# An antibody Fv against a PqqD family protein

The starting design is an antibody Fv set against a largely helical face of the HPr-rel-A system PqqD family protein from Candidatus Accumulibacter.

Target: MTRLLYRQLGDGAVVFDTANWHTHILTPAAAVIFEVFAEAGNGDAIAESRALELLREELDVDPGSPEMQQVLRSLQEMGMLAG

Starting design: VH: QVQLQQSGPRLVRPSQTLSLTCAISGDSVSSTSAAWSWIRQSPSRGLEWLGRTLYKDSWKNDYAVSVKSRITVNPDTSRNQFTLQLNSVTPEDTALYYCARQVTRKKYLLTEFDYWGQGTLVTVSS VL: QSALTQPASVSGSPGQSITISCTGTSSPDLLINSVSWYQQHPDKAPKVLLYEATKRASGVSSRFSGSKSGNTASLTISGLQAEDQADYHCSSIAGIFKWVFGGGTKLTVL

The two are predicted to dock like this:
Amino acid sequence: MTRLLYRQLGDGAVVFDTANWHTHILTPAAAVIFEVFAEAGNGDAIAESRALELLREELDVDPGSPEMQQVLRSLQEMGMLAG
Amino acid sequence: QVQLQQSGPRLVRPSQTLSLTCAISGDSVSSTSAAWSWIRQSPSRGLEWLGRTLYKDSWKNDYAVSVKSRITVNPDTSRNQFTLQLNSVTPEDTALYYCARQVTRKKYLLTEFDYWGQGTLVTVSS
Amino acid sequence: QSALTQPASVSGSPGQSITISCTGTSSPDLLINSVSWYQQHPDKAPKVLLYEATKRASGVSSRFSGSKSGNTASLTISGLQAEDQADYHCSSIAGIFKWVFGGGTKLTVL
């Protein structure tokens, strides 16, 4: 059993964290970012530097924007980012 | 200049398999800078991406959720072409089918379809 | 039913500028520069005009330009010409390795 249970809902997603029983509702953009980070980590958390690289290179997104920082904090709480 | 030439039957009976072929000139189906997609168009659903095949260290396939259980996209490097197989068709699968080259770059998730075949109208009817 | 909403039709006169919108589901969905635009004349395959929201494909006239604001991408055609009469489609990523198209916009040149 994996820690995170992911289900697409419309263009976004719902993620249930079985470790703390917390439900995360992801916007469409956050859902794409979640999927990119999950693919890159192949089941493991990814380093923050790798996450920032993926945002810039794969998605052409400013990691420093307030909206993206909120997404990154949520993904960190889910255990998607190492360190 | 890249050109995509489609072929295949235009009439398919319900429950049978729809098979189309897209021949490529001016590029290689094994190019690491491109993926090879099938897209269909109908009045009720508009343009609908179905799936693709691409080579990146190995052959990979990505399929739309709506058809994932029924679709296969295969490359043929010897003939420089790729095929669509869609199993168990119904009248809902009647559409104009296009093959398309999908540009892949460093940002391969941010891609466009830059070359399209001429289209094949496939009718699914008894 | 598409995650990308376009107006069904727009019209303009030769020489005018027109804009076609493509609106995503919710802000800030267009933080991702994934939008591409296609022109489709009757009985023809679509032809790419713009990619990554604002970049023109090779050989596309500078009369075609793109912009993005909030959850809306826009295609602007300046100096409208009769041959611009066509259907216009936007496209964006809908998930990792998944793509979606807008419903299309019929442009009429009067």

All structures and binding changes here are computed predictions, not measurements. Numbering is sequential along each chain. Binder residues are marked VH or VL, and unmarked residues are the target's.

In CDR-H3, VH K106, VH Y108, VH L109 and VH L110 rest along E57, E58 and L59. In CDR-L3, VL I93 meets V32, while VL I96 lies against E35, V36 and E39, its backbone hydrogen-bonded to E35. VL E52 sits near the like-charged D60.

Each mutant is built from and compared with the incumbent, the best design so far.

## The light-chain loops

Problem: Which way does predicted affinity move with VL P28D + VL I96P?

Solution: Upward, and this mutant becomes the incumbent. VL P96 gives up the backbone hydrogen bond and settles against A31 and E35, while VL D28 only grazes T27 and A29. The binder shifts, adding a VH K56 salt bridge to E39 and bringing VL N33 against D60. Proline may stiffen CDR-L3 usefully, but neither substitution is tested alone.

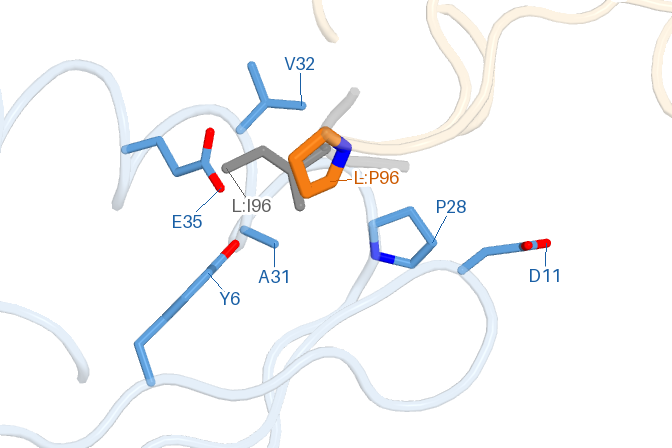
VL I96P near A31, V32 and E35, with the old side chain gray, the new one orange and target residues blue. Throughout, dashed lines are the polar contacts of just the one model drawn; the description keeps to bonds found in a majority of the models.

Problem: How does predicted affinity change with VL D28E + VL I32R?

Solution: It holds about steady, so the incumbent stays. In a shifted pose, VL E28 hydrogen-bonds to T27 and the A29 backbone but approaches the acidic E67. VL R32 loses the isoleucine's light touch on a hydrophobic patch including V32, I33 and L59. Gains and losses may cancel.

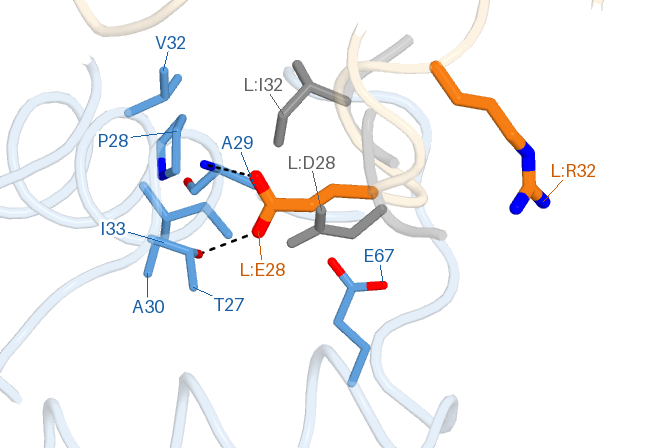
VL D28E + VL I32R near T27, A29, V32 and E67.

Problem: Does VL A94D + VL F97H improve predicted binding?

Solution: Yes, and both substitutions carry forward. VL D94 presses against D11 despite their like charges, and VL H97 trades the phenylalanine's contact with Q8 for a faint one with E35. These contacts do not explain the gain, though new packing of VL D28 on E67 and VL I32 on A29 may contribute.

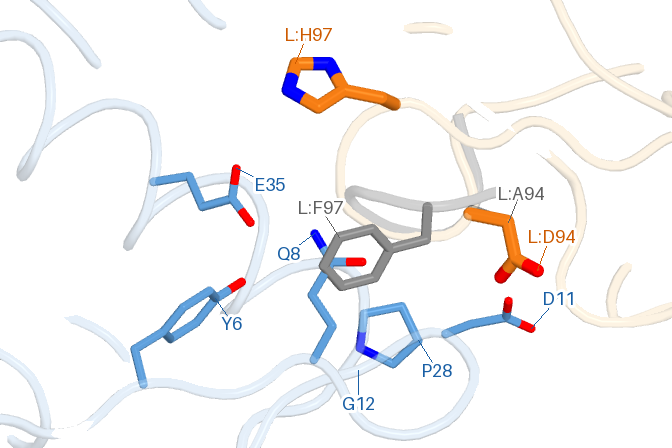
VL A94D + VL F97H near Q8, D11 and E35.

Problem: True or false: VL N33H + VL E52Y + VL P96H would outperform the incumbent?

Solution: False; it is predicted to bind far worse and is dropped. In the incumbent, VL N33 hydrogen-bonds to D60 and, backbone to backbone, to L59, while VL P96 covers A31, V32 and E35. Replacing VL E52 removes a like charge near D60, but the mutant cannot be placed reliably, so its contacts are unknown.

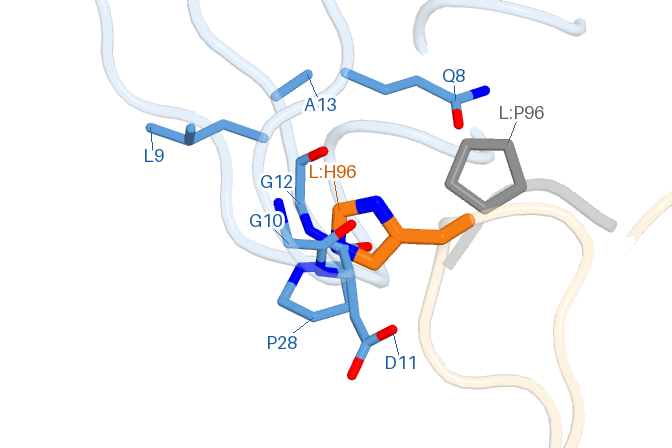
VL P96H, overlaid on the incumbent's pose, near Q8, D11 and P28.

## CDR-H3 and the surrounding loops

Problem: Does VH Y108V + VL L31I + VL P96N lose or gain affinity?

Solution: It loses a great deal of predicted affinity, and the incumbent stands. VH Y108 ordinarily spans V36, E39, L54 and E58, and VL L31 nestles among A29, V61 and M68. No dependable pose emerges, so lost packing here and at VL P96 is only a plausible cause.

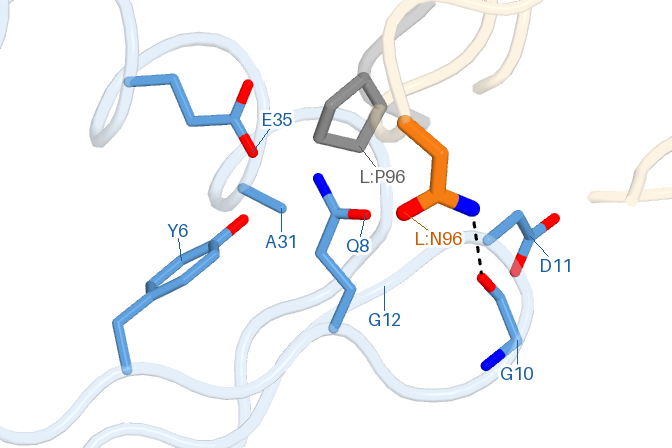
VL P96N near Y6, Q8, A31 and E35.

Problem: Is it correct that VL I93F + VL D94N outperforms the incumbent?

Solution: Incorrect; modelled binding is far weaker, and neither substitution is kept. VL F93 still meets V32, while VL N94 scarcely reaches D11. The pose moves, and VH K106 loses its hold on E57 and E58, although VL K98 gains a salt bridge to E35. The bulkier ring may displace the binder.

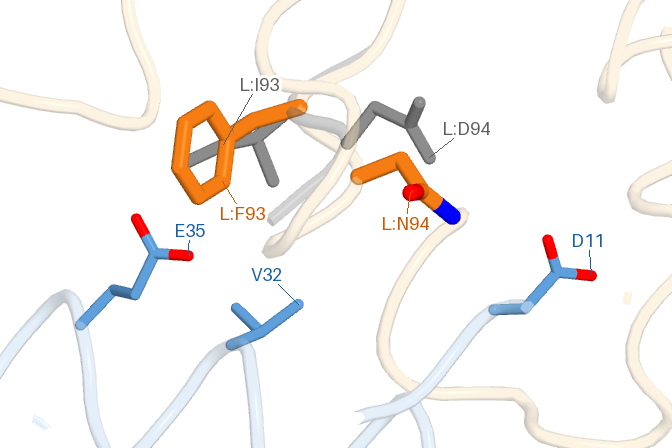
VL I93F + VL D94N near D11, V32 and E35.

Problem: Which direction does predicted affinity take with VL P96I + VL K98T?

Solution: Sharply downward, leaving the incumbent in place. The isoleucine retains E35 but lacks the proline's packing on A31 and V32. The shorter threonine loses the lysine's hydrogen bond to Q8. Either loss could matter.

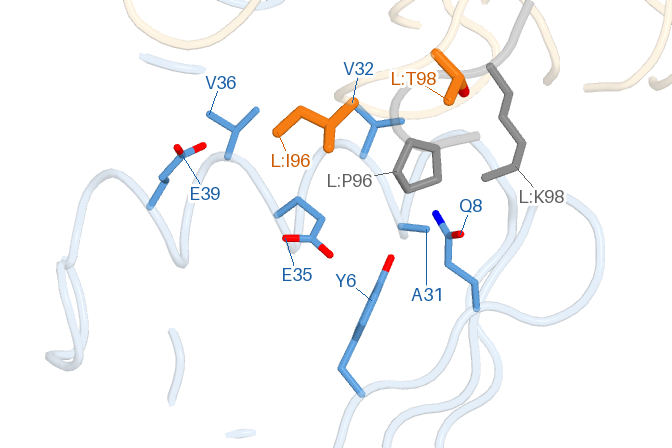
VL P96I + VL K98T near Q8, A31, V32 and E35.

Problem: What happens to predicted affinity with VH Y108W + VL D28R?

Solution: It falls steeply, and the mutant is set aside. Of the tyrosine's partners, VH W108 keeps only V36. VL R28 leaves T27 and E67 to brush D11 and P28, perhaps being too long to keep the T27 hydrogen bond. As the pose shifts, CDR-H3 also loses its hydrogen bonds to E57 and E58.

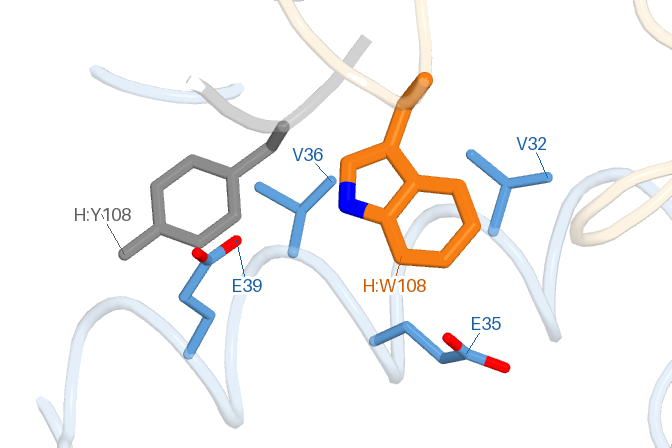
VH Y108W near V32, E35, V36 and E39.

Problem: Does VH Y108S + VL S27N + VL L31V improve predicted binding?

Solution: No, it makes it much worse, so the incumbent remains. VH S108 has no stable contact, VL V31 merely skims V61, and VL N27 stays as marginal to E67 as the serine. The CDR-H3 hydrogen bonds to E57 and E58 disappear too. The two smaller side chains probably leave hydrophobic surface uncovered.

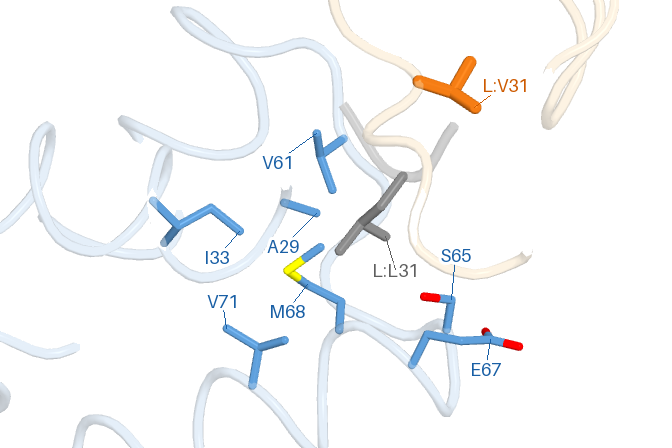
VL L31V near A29, V61 and M68.

Problem: True or false: VH K56Y + VH L109G would beat the incumbent?

Solution: False; its computed binding is far poorer, and it is discarded. Tyrosine cannot replace the lysine's salt bridge to E39. VH L109 only grazes E58, but glycine may loosen the loop as well as removing that contact. VL N33 also loses its backbone bond to L59.

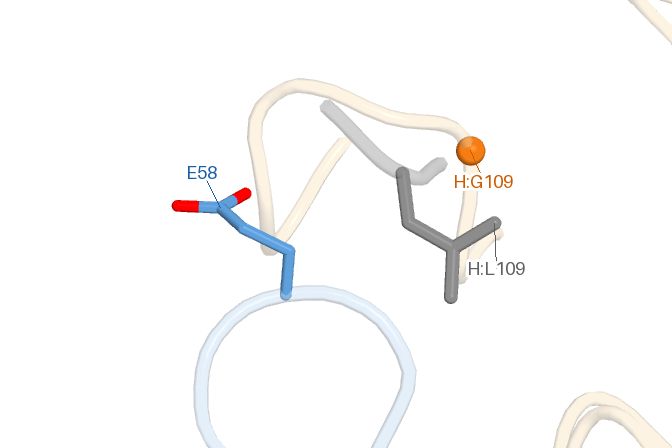
VH L109G near E58.

Problem: Can you tell whether VH Y108R + VL N33I + VL D94L gains or loses affinity?

Solution: It loses heavily in the prediction, and the incumbent holds. VH R108 retains only E39, giving up V36, L54 and E58. VL I33 exchanges hydrogen bonds to L59 and D60 for packing on A29 and L59, while VL L94 stays against D11. Added positive charge apparently cannot offset these losses, even on an acidic surface.

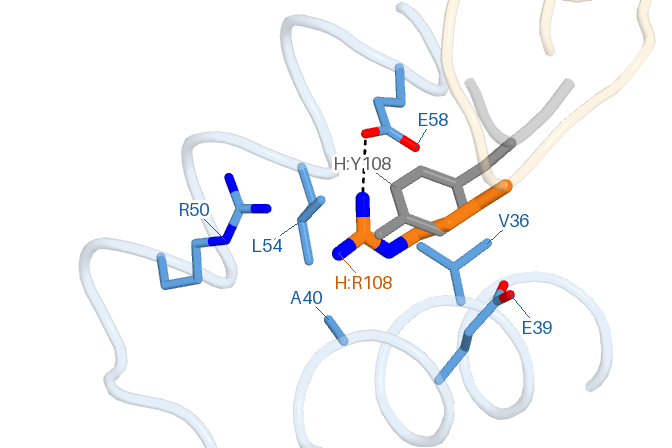
VH Y108R near V36, E39, L54 and E58.

## Contacts around the D11 and D60 loops and nearby helices

Problem: Is it correct that VL N33F + VL G95L + VL H97G outperforms the incumbent?

Solution: Incorrect; it is predicted to bind worse and is not retained. VL F33 covers A29, V32, I33, L59 and V61 but forfeits the asparagine's hydrogen bonds. VL L95 adds packing around D11 and P28, VL G97 loses a faint touch on E35, and VL D28 loses its bond to T27. Extra hydrophobic contact seems not to repay the lost polar pairings.

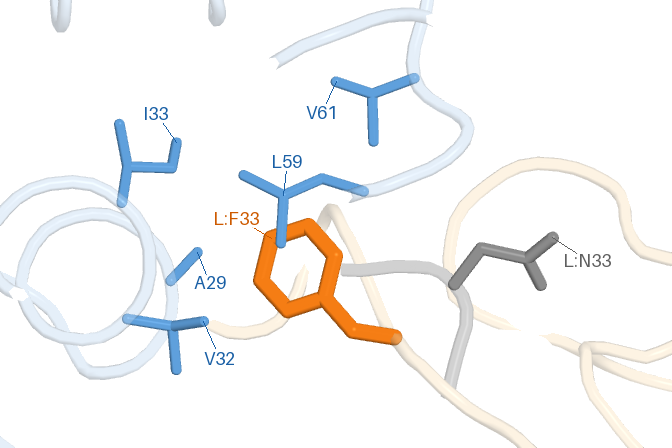
VL N33F near A29, V32, I33, L59 and V61.

Problem: Where does predicted affinity go with VL S27N + VL N33V + VL P96E?

Solution: Far downward, so the incumbent is unchanged. VL N27 makes no lasting contact, and VL V33 touches L59 without the former hydrogen bonds. VL E96 bonds to Y6 but leaves A31 and V32 and puts a negative charge beside E35, which probably repels it.

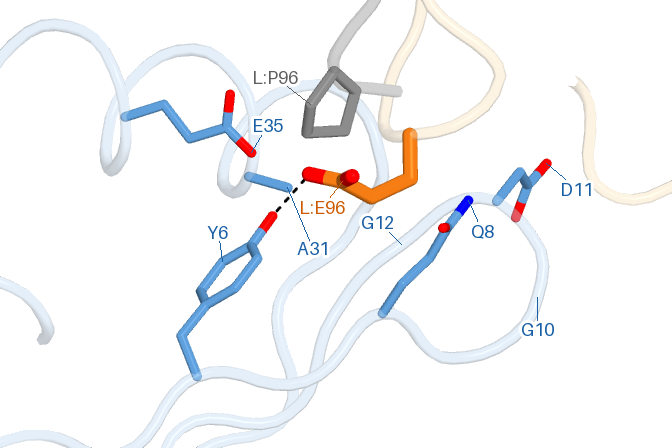
VL P96E near Y6, A31 and E35.

Problem: How does predicted affinity respond to VH Y108W + VL G95S + VL P96L?

Solution: It drops greatly, and nothing carries forward. The substitutions replace the well-packed VH Y108 and VL P96, along with a glycine lying lightly against D11, P28 and V32. Added bulk may crowd the interface, but the pose is too uncertain to show a cause.

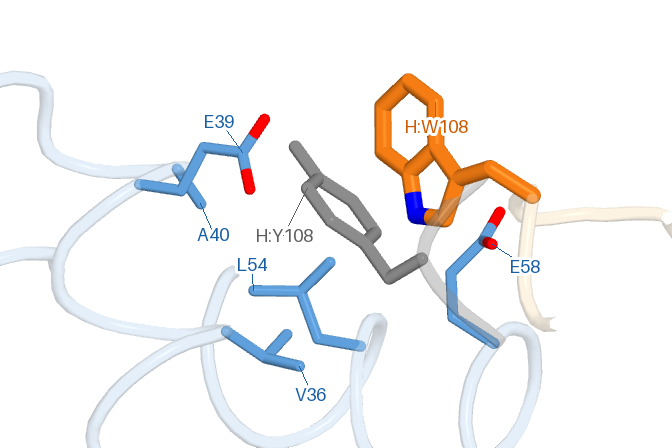
VH Y108W, overlaid on the incumbent's pose, near V36, E39, L54 and E58.

Problem: Does VH K107R + VL D28N + VL D94H improve predicted binding?

Solution: Yes, and it becomes the incumbent. VH R107 keeps its backbone hydrogen bond to E58 and adds a salt bridge to E39, despite nearby R50. VL N28 preserves the contacts with T27 and E67 without a negative charge. VL H94 replaces the like-charge pairing at D11 with a hydrogen bond and also meets P28. Better charge matching is a likely reason, though no single substitution can take the credit.

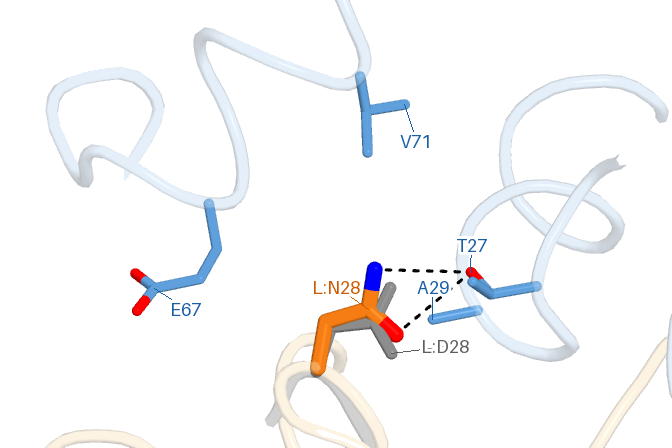
VL D28N near T27, A29 and E67.

## The whole interface

The best design overall is: VH: QVQLQQSGPRLVRPSQTLSLTCAISGDSVSSTSAAWSWIRQSPSRGLEWLGRTLYKDSWKNDYAVSVKSRITVNPDTSRNQFTLQLNSVTPEDTALYYCARQVTRKRYLLTEFDYWGQGTLVTVSS VL: QSALTQPASVSGSPGQSITISCTGTSSNDLLINSVSWYQQHPDKAPKVLLYEATKRASGVSSRFSGSKSGNTASLTISGLQAEDQADYHCSSIHGPHKWVFGGGTKLTVL

It differs from the start by VH K107R + VL P28N + VL A94H + VL I96P + VL F97H and is predicted to bind far better, with a confidently modelled interface.

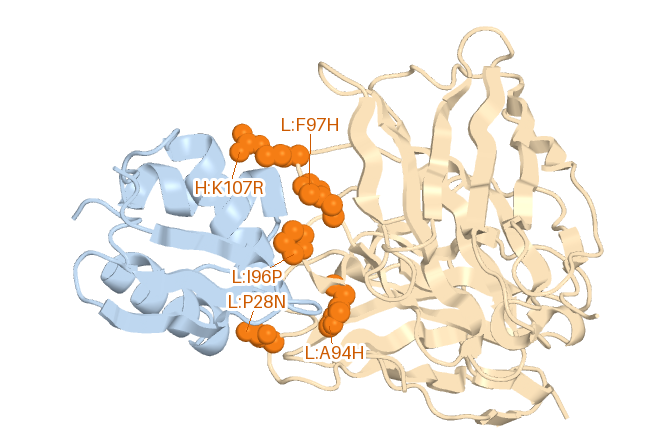
The final complex, with the target pale blue, the binder pale orange and side chains that differ from the start as orange spheres.

The predictions favor fitted hydrophobic packing bordered by polar partners for the target's acids, though every mutant combines substitutions, so individual preferences are inferred. Packing comes from VH Y108 on V36, VL L31 among A29, V61 and M68, VL I93 on V32, and the compact VL P96 against A31, V32 and E35.

Around these, the predictions favor long basic side chains: VH K106 and VH R107 facing E57, E58 and E39, and VL K98 reaching Q8. They also favor hydrogen-bonding residues: VL N28 at T27, VL N33 at L59 and D60, and VL H94 at D11.

They argue against replacing VH Y108 or VL P96, altering VL L31, enlarging VL I93, or trading the hydrogen bonds of VL N33 for hydrophobic bulk.